Student: The target is a RelE/ParE family toxin from a type II toxin-antitoxin system of Synechococcus lacustris.

Its sequence: MIDFAFHPEAQNEFKFSIDIYEEYEKSLGHKFAVEVFRTVERILMYPDAWPFINSSIRRCLLRRFPYGIIYAYNKQKEEIIVLAVMHLHRDPKYWVYRV

The starting 66-residue minibinder: DSSEQIDILLSELIKAAESDDPESRSDLKLLAKFYALAKRRSPDGDSPNFKRAKELLEKKGIEIPQ

Predicted structure:
């Protein structure tokens, strides 16, 4: 697998979403986190397989949650950068400046 | 920081894998894959979550991929 990193604001967003799910139902935050990392695993195995949402940024959907992983692939560094852990009902404009 | 992000990853996967739910073995296999990634990044890495992950995988008999 190639390497990955979260943009700092994506990491904060991820941690916040875990806490929200855990408050809604015990252990749901951990299940959400696991599904995020399963989705990251799919991206790391096939970084070019997922649809572009603009000229350079791709999205891979979570299986069990209404979220998508917004990412860029840096081929020279062999690294994925996660730009957002985005709820699908949000306006995507909020992560555009992270690129 | 990438090491902090891996530490958070390991922490969350350990919590899920320690649960007594039906998916705990699938979660252990996911932990093993990300543990292997983390060790390739930092072969000398020795944080508490590295130690916890290794101990849990060994206790459960999960093979760590190369």

Where do they meet?

Tutor: Two binder helices lie against the target's N-terminal strand and neighbouring helices, where F4, F6, F14 and F37 offer an aromatic surface. All structures and binding outcomes here are computed, not measured. Each trial is compared with the parent, the best design so far.

Student: Binder E23 forms a salt bridge with target R64. Would binding be better or worse after E23Q?

Tutor: Neither, it is predicted to be similar. Q23 makes no lasting contact, so the bridge seems dispensable. The parent stays.

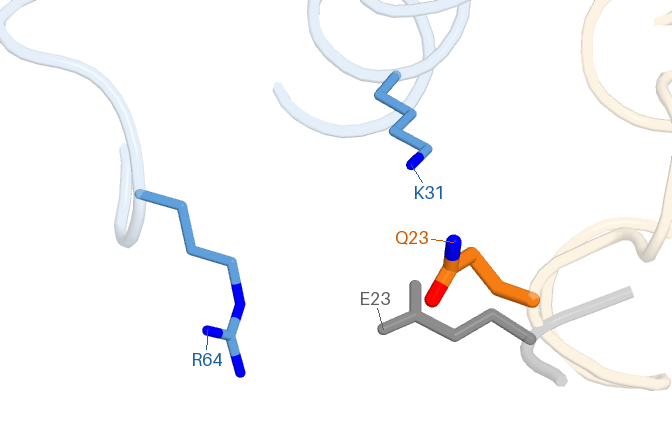
E23Q near target K31 and R64, with the old side chain gray, the new one orange and target residues blue. Here and below, any dashes link polar atoms that lie close in one sampled model; the text goes by what most predictions agree on, which may be fewer bonds.

Student: Binder L13 rests on target V34, and binder R40 hydrogen-bonds to target M1's backbone. Is L13N with R40Y better, worse or a tie?

Tutor: Far worse, by prediction. No reliable binding position emerges. A polar asparagine may suit that greasy surface poorly, but either substitution could be responsible.

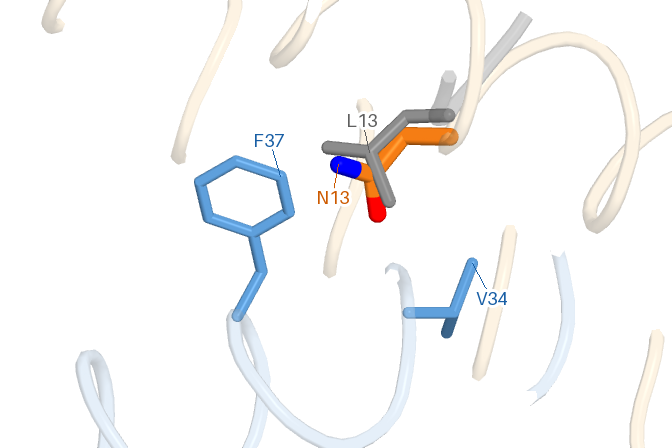
L13N beside target V34 and F37.

Student: Binder E12 lies against target I18 and A33. What happens to binding with E12Y?

Tutor: It likely goes up. Y12 contacts target F14 and I18, and a ring probably suits these hydrophobic neighbours better than a carboxylate. This becomes the parent.

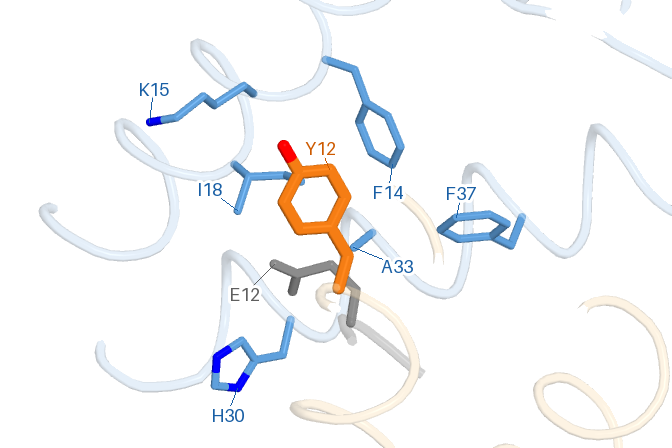
E12Y among target F14, I18, A33 and F37.

Student: How does E23D, shortening the binder's link to target R64, affect the favourability of binding?

Tutor: It is essentially unaffected in the model. D23 keeps the charge but loses the bridge, again suggesting that pairing matters little. E23 stays.

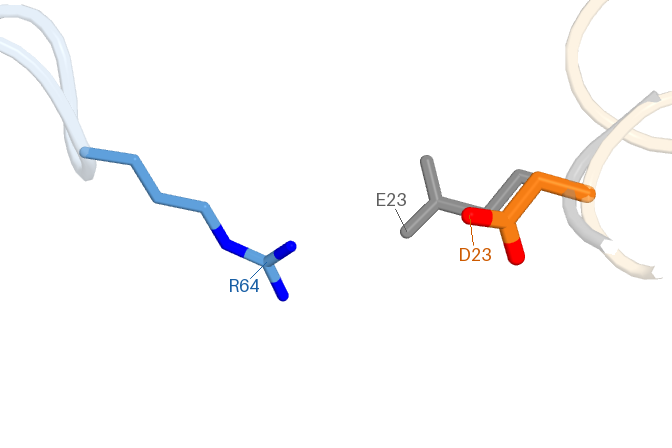
E23D near target R64.

Student: Binder L30 touches target F37, R38 and E41. Binder R41 pairs with target D3 and hydrogen-bonds to target F4's backbone. Does L30G with R41Q enhance binding?

Tutor: No, predicted binding falls sharply. G30 only grazes target F37, while Q41 keeps the backbone bond without the salt bridge. Glycine removes packing and tends to loosen helices, though its share of the loss is unknown.

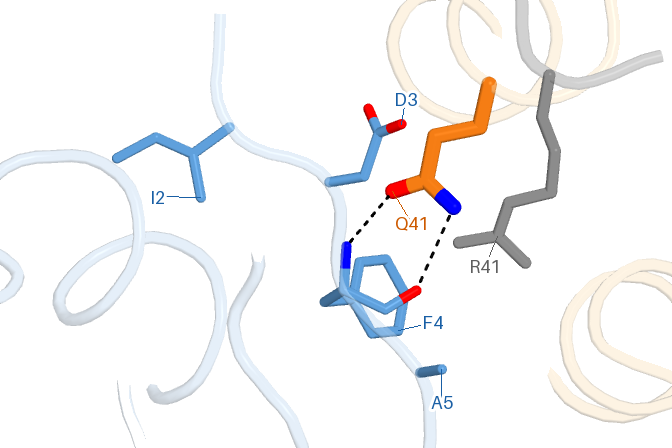
R41Q beside target I2, D3, F4 and A5.

Student: Binder Y12 sits on target F14 and I18. If Y12F were built, would it beat the parent?

Tutor: Probably not; they are predicted to be even. F12 touches both, plus target K15, so the ring appears to matter more than the hydroxyl. Y12 stays.

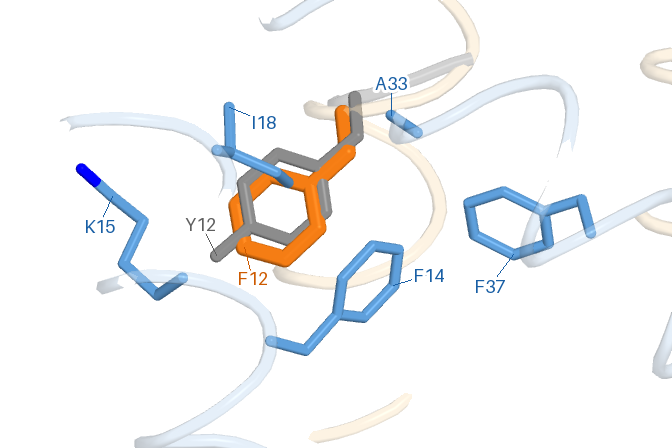
Y12F among target F14, K15 and I18.

Student: Binder F34 nestles against target F4, F37, V40 and E41. Better or worse after F34H?

Tutor: Much worse, the prediction says. H34 still reaches target F4 and F37 but loses V40 and E41. A smaller, more polar ring probably fills this largely hydrophobic hollow poorly.

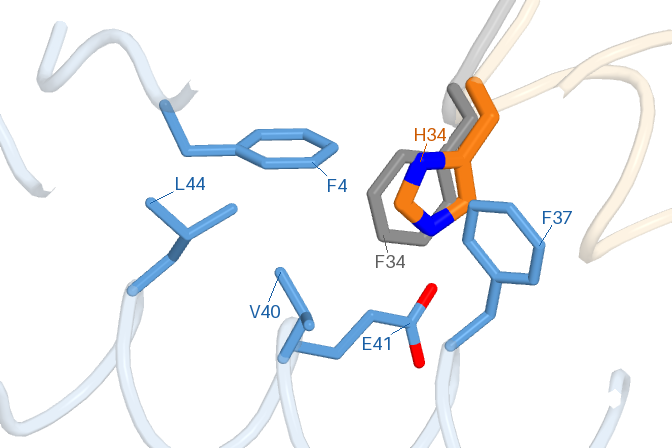
H34 replacing binder F34 among target F4, F37, V40 and E41.

Student: Binder L37 contacts target M1 and F4, and binder R41 holds target D3 and F4's backbone. How would you tag L37R with R41I?

Tutor: A predicted tie. I41 merely leans on target D3, while R37 touches target M1 and L44 and hydrogen-bonds to I2's backbone. One grip on the strand may replace another. Neither substitution is kept.

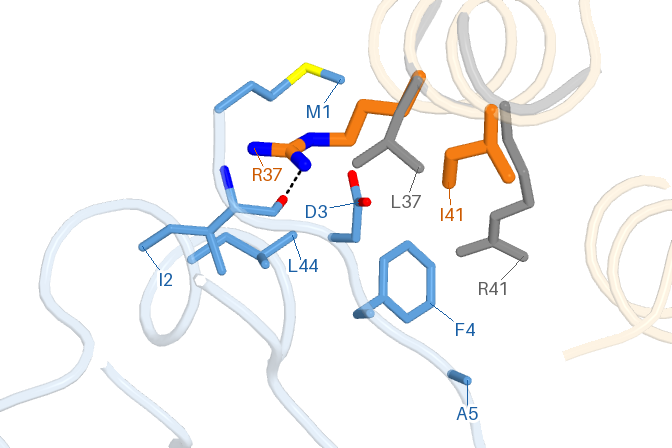
L37R and R41I near target M1, I2, D3, F4 and L44.

Student: What happens with R41Y alone, at that same contact with target D3 and F4?

Tutor: Binding likely drops a long way. Y41 rests on target D3 without the salt bridge or backbone bond. Isoleucine loses those too, but has R37 alongside, which may explain the difference.

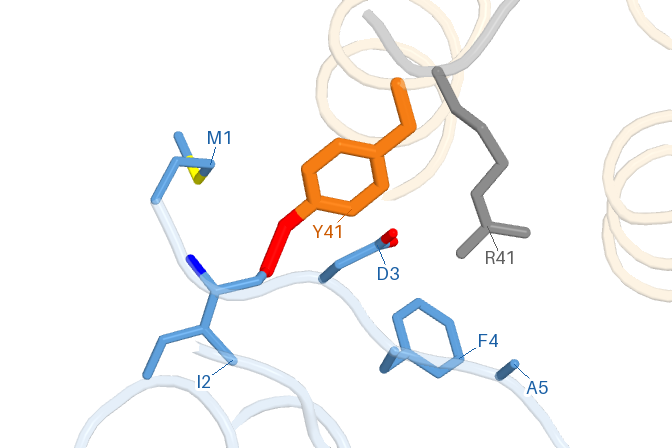
R41Y beside target D3 and F4.

Student: Binder L9 sits among target F4, F6, F14 and F37. How does L9Y affect the favourability of binding?

Tutor: It goes down in the model. Y9 keeps the others but loses target F14. Its length or polar hydroxyl may fit awkwardly in this aromatic cluster.

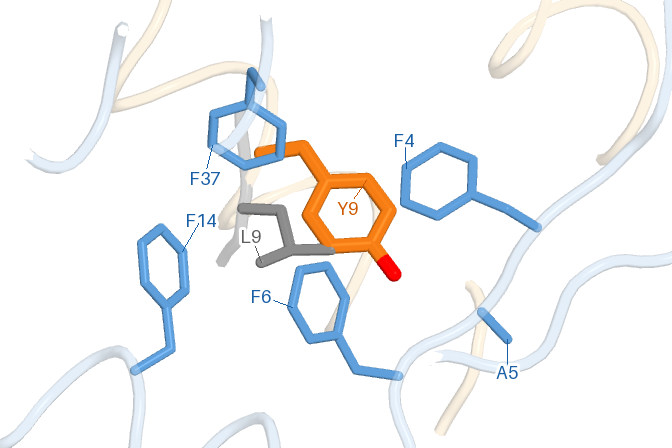
L9Y among target F4, F6, F14 and F37.

Student: Binder A16 only brushes target H30 and V34. Does A16M enhance binding?

Tutor: No, it is predicted to reduce it greatly. M16 presses on both, while binder K15 loses target H30. There may be too little room for methionine.

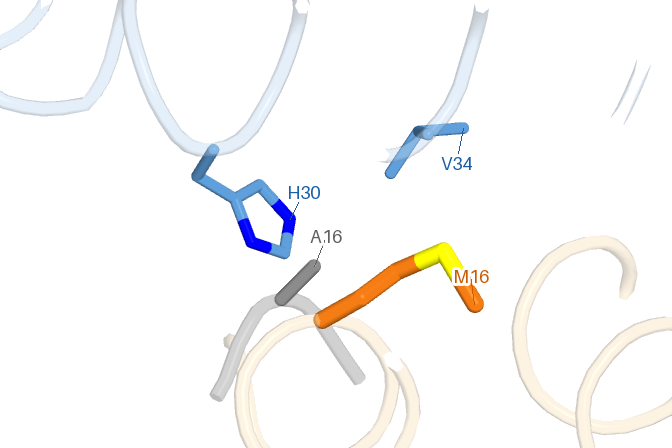
A16M facing target H30 and V34.

Student: And would A16L, at that same light contact, beat the parent?

Tutor: Probably not; it is expected to fall far short. L16 reaches target H30, V34 and F37, but binder L9 loses target F6 and F14, and binder Q5 loses its hydrogen bond to target Q11. Bulk here plausibly pushes the first helix out of place.

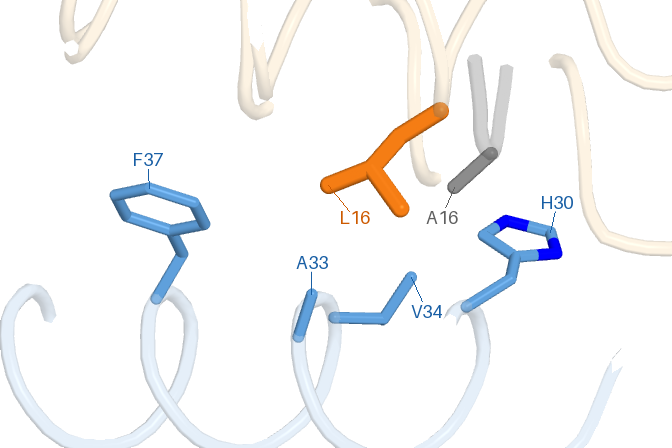
A16L near target H30, V34 and F37.

Student: Binder Q5 hydrogen-bonds to target Q11 and F6's backbone, and binder K33 forms a salt bridge with target E41. Better or worse after Q5I with K33L?

Tutor: Worse, going by the prediction. I5 touches target F6, Q11 and F14, and L33 touches target E41, but those polar bonds vanish. Binder L9 and Y12 also lose target F14. Greasy contacts seem a poor exchange, though the two effects cannot be separated.

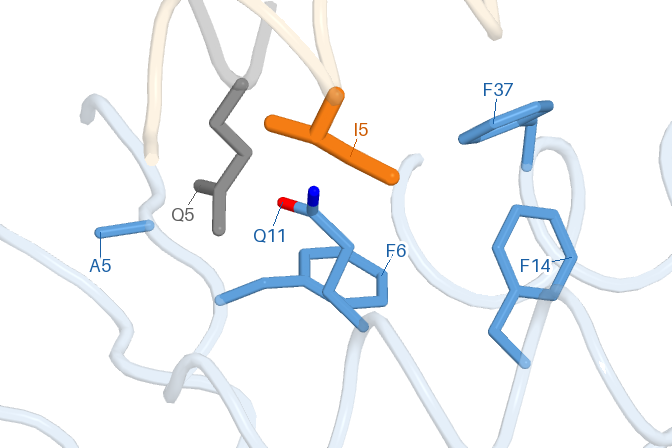
Q5I near target F6, Q11 and F14.

Student: Next, Q5S with L30Q alters the binder's bonds to target F6 and Q11 and its packing on target F37, R38 and E41. Better, worse or tie?

Tutor: Far worse, as modelled. S5 keeps the backbone bond but loses target Q11. Q30 touches target V34, F37 and R38, while binder L9 loses F37. Short serine, polar glutamine or both may unsettle the fit.

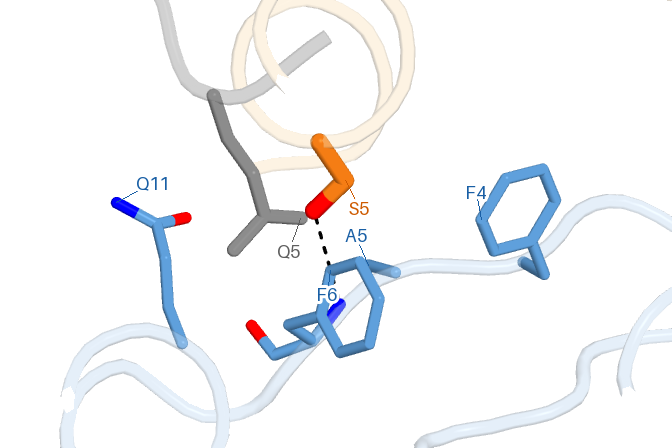
Q5S beside target A5, F6 and Q11.

Student: Binder D27 touches target V34 and pairs with target R38, and binder L37 contacts target M1 and F4. What happens with D27K and L37R?

Tutor: Binding likely goes up, making this the parent. K27 keeps target V34 without the bridge, and R37 hydrogen-bonds to target I2's backbone and lies against L44. Binder R41 also loses its bridge to target D3. The new backbone bond may help, but neither substitution is tested alone, and the contacts do not explain how K27 would contribute.

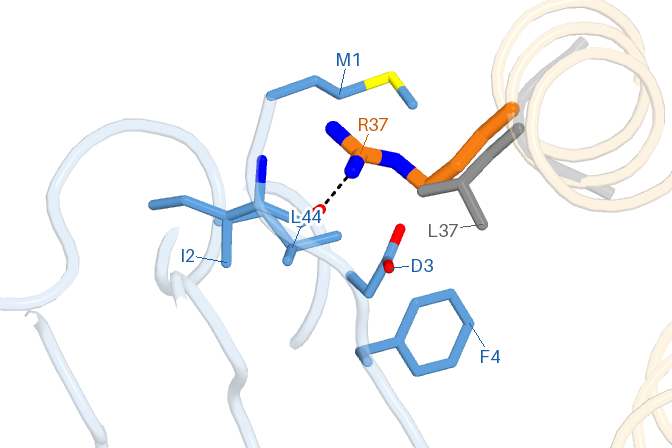
L37R near target M1, I2, F4 and L44.

Student: Binder L9 now contacts target F6, F14 and F37, and binder L30 contacts target F37 and R38. How does L9A with L30K affect the favourability of binding?

Tutor: It is predicted to plunge, and no dependable complex emerges. Shrinking one leucine and putting a charge in place of the other probably undermines the hydrophobic centre, in unknown proportions.

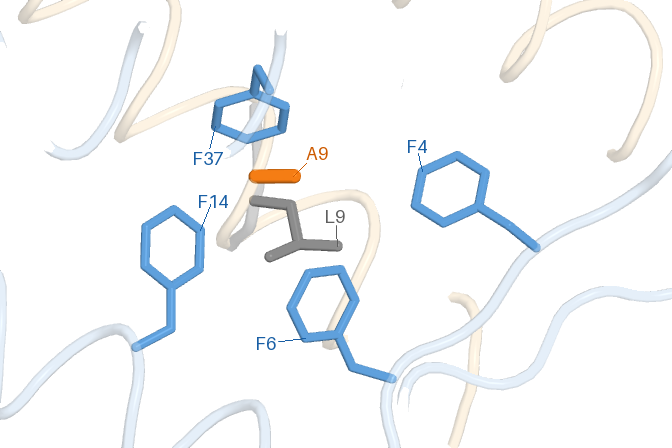
L9A, overlaid on the parent's pose, near target F4, F6, F14 and F37.

Student: Binder L9 has those same partners, and binder S19, in a loop, has no steady one. Does L9F with S19Q enhance binding?

Tutor: No, predicted binding is about the same. F9 touches target F4, F6, F14 and F37, and Q19 skims target S27 and H30. Phenylalanine seems tolerated, hinting that tyrosine's trouble is its hydroxyl, although both the parent and position 19 differ here. The parent stays.

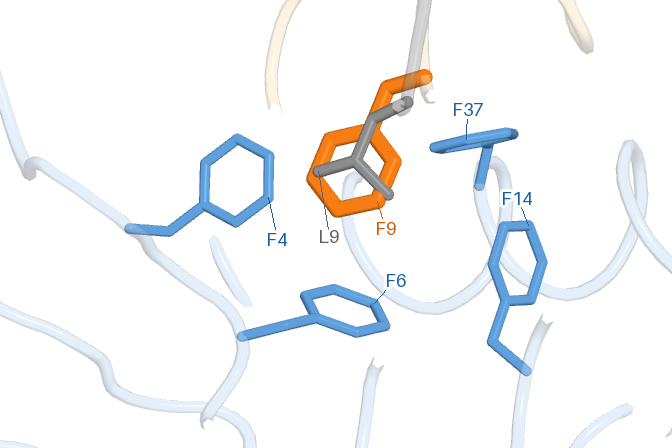
L9F among target F4, F6, F14 and F37.

Student: Which design is best overall?

Tutor: The one carrying E12Y, D27K and L37R, predicted to bind far better than the start, with a confidently modelled interface.

Its sequence: DSSEQIDILLSYLIKAAESDDPESRSKLKLLAKFYARAKRRSPDGDSPNFKRAKELLEKKGIEIPQ

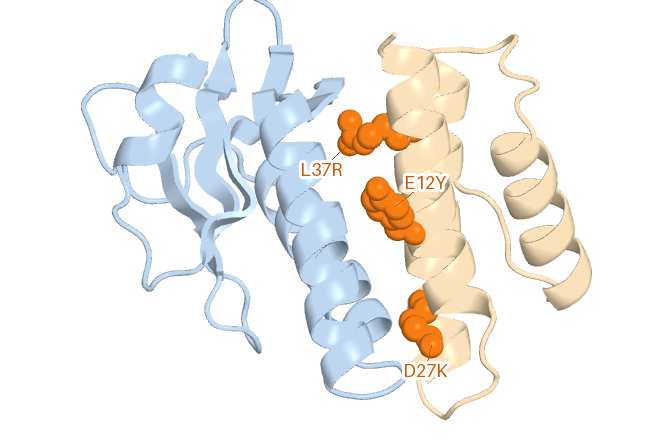
The whole final complex, with the target pale blue, the binder pale orange and side chains that differ from the start as orange spheres.

Student: So what does this target want from a binder?

Tutor: The predictions favor a hydrophobic centre over the target's phenylalanines: leucine or perhaps phenylalanine at binder position 9, tyrosine or phenylalanine at 12, and phenylalanine at 34. Binder L13 and L30 also look worth keeping, though they change only in pairs.

Around that centre, they favor hydrogen bonds to the target's N-terminal backbone: binder Q5 to F6, R41 to F4, and R37, accompanied by K27, to I2. Salt bridges seem less important, since the one from binder position 23 is dispensable and the best design lacks those to target R38 and D3.

They argue against bulk at binder position 16, where alanine fares best, against tyrosine at 9 or 41, and against histidine at 34. An added contact seems useful only when the neighbouring ones stay well seated.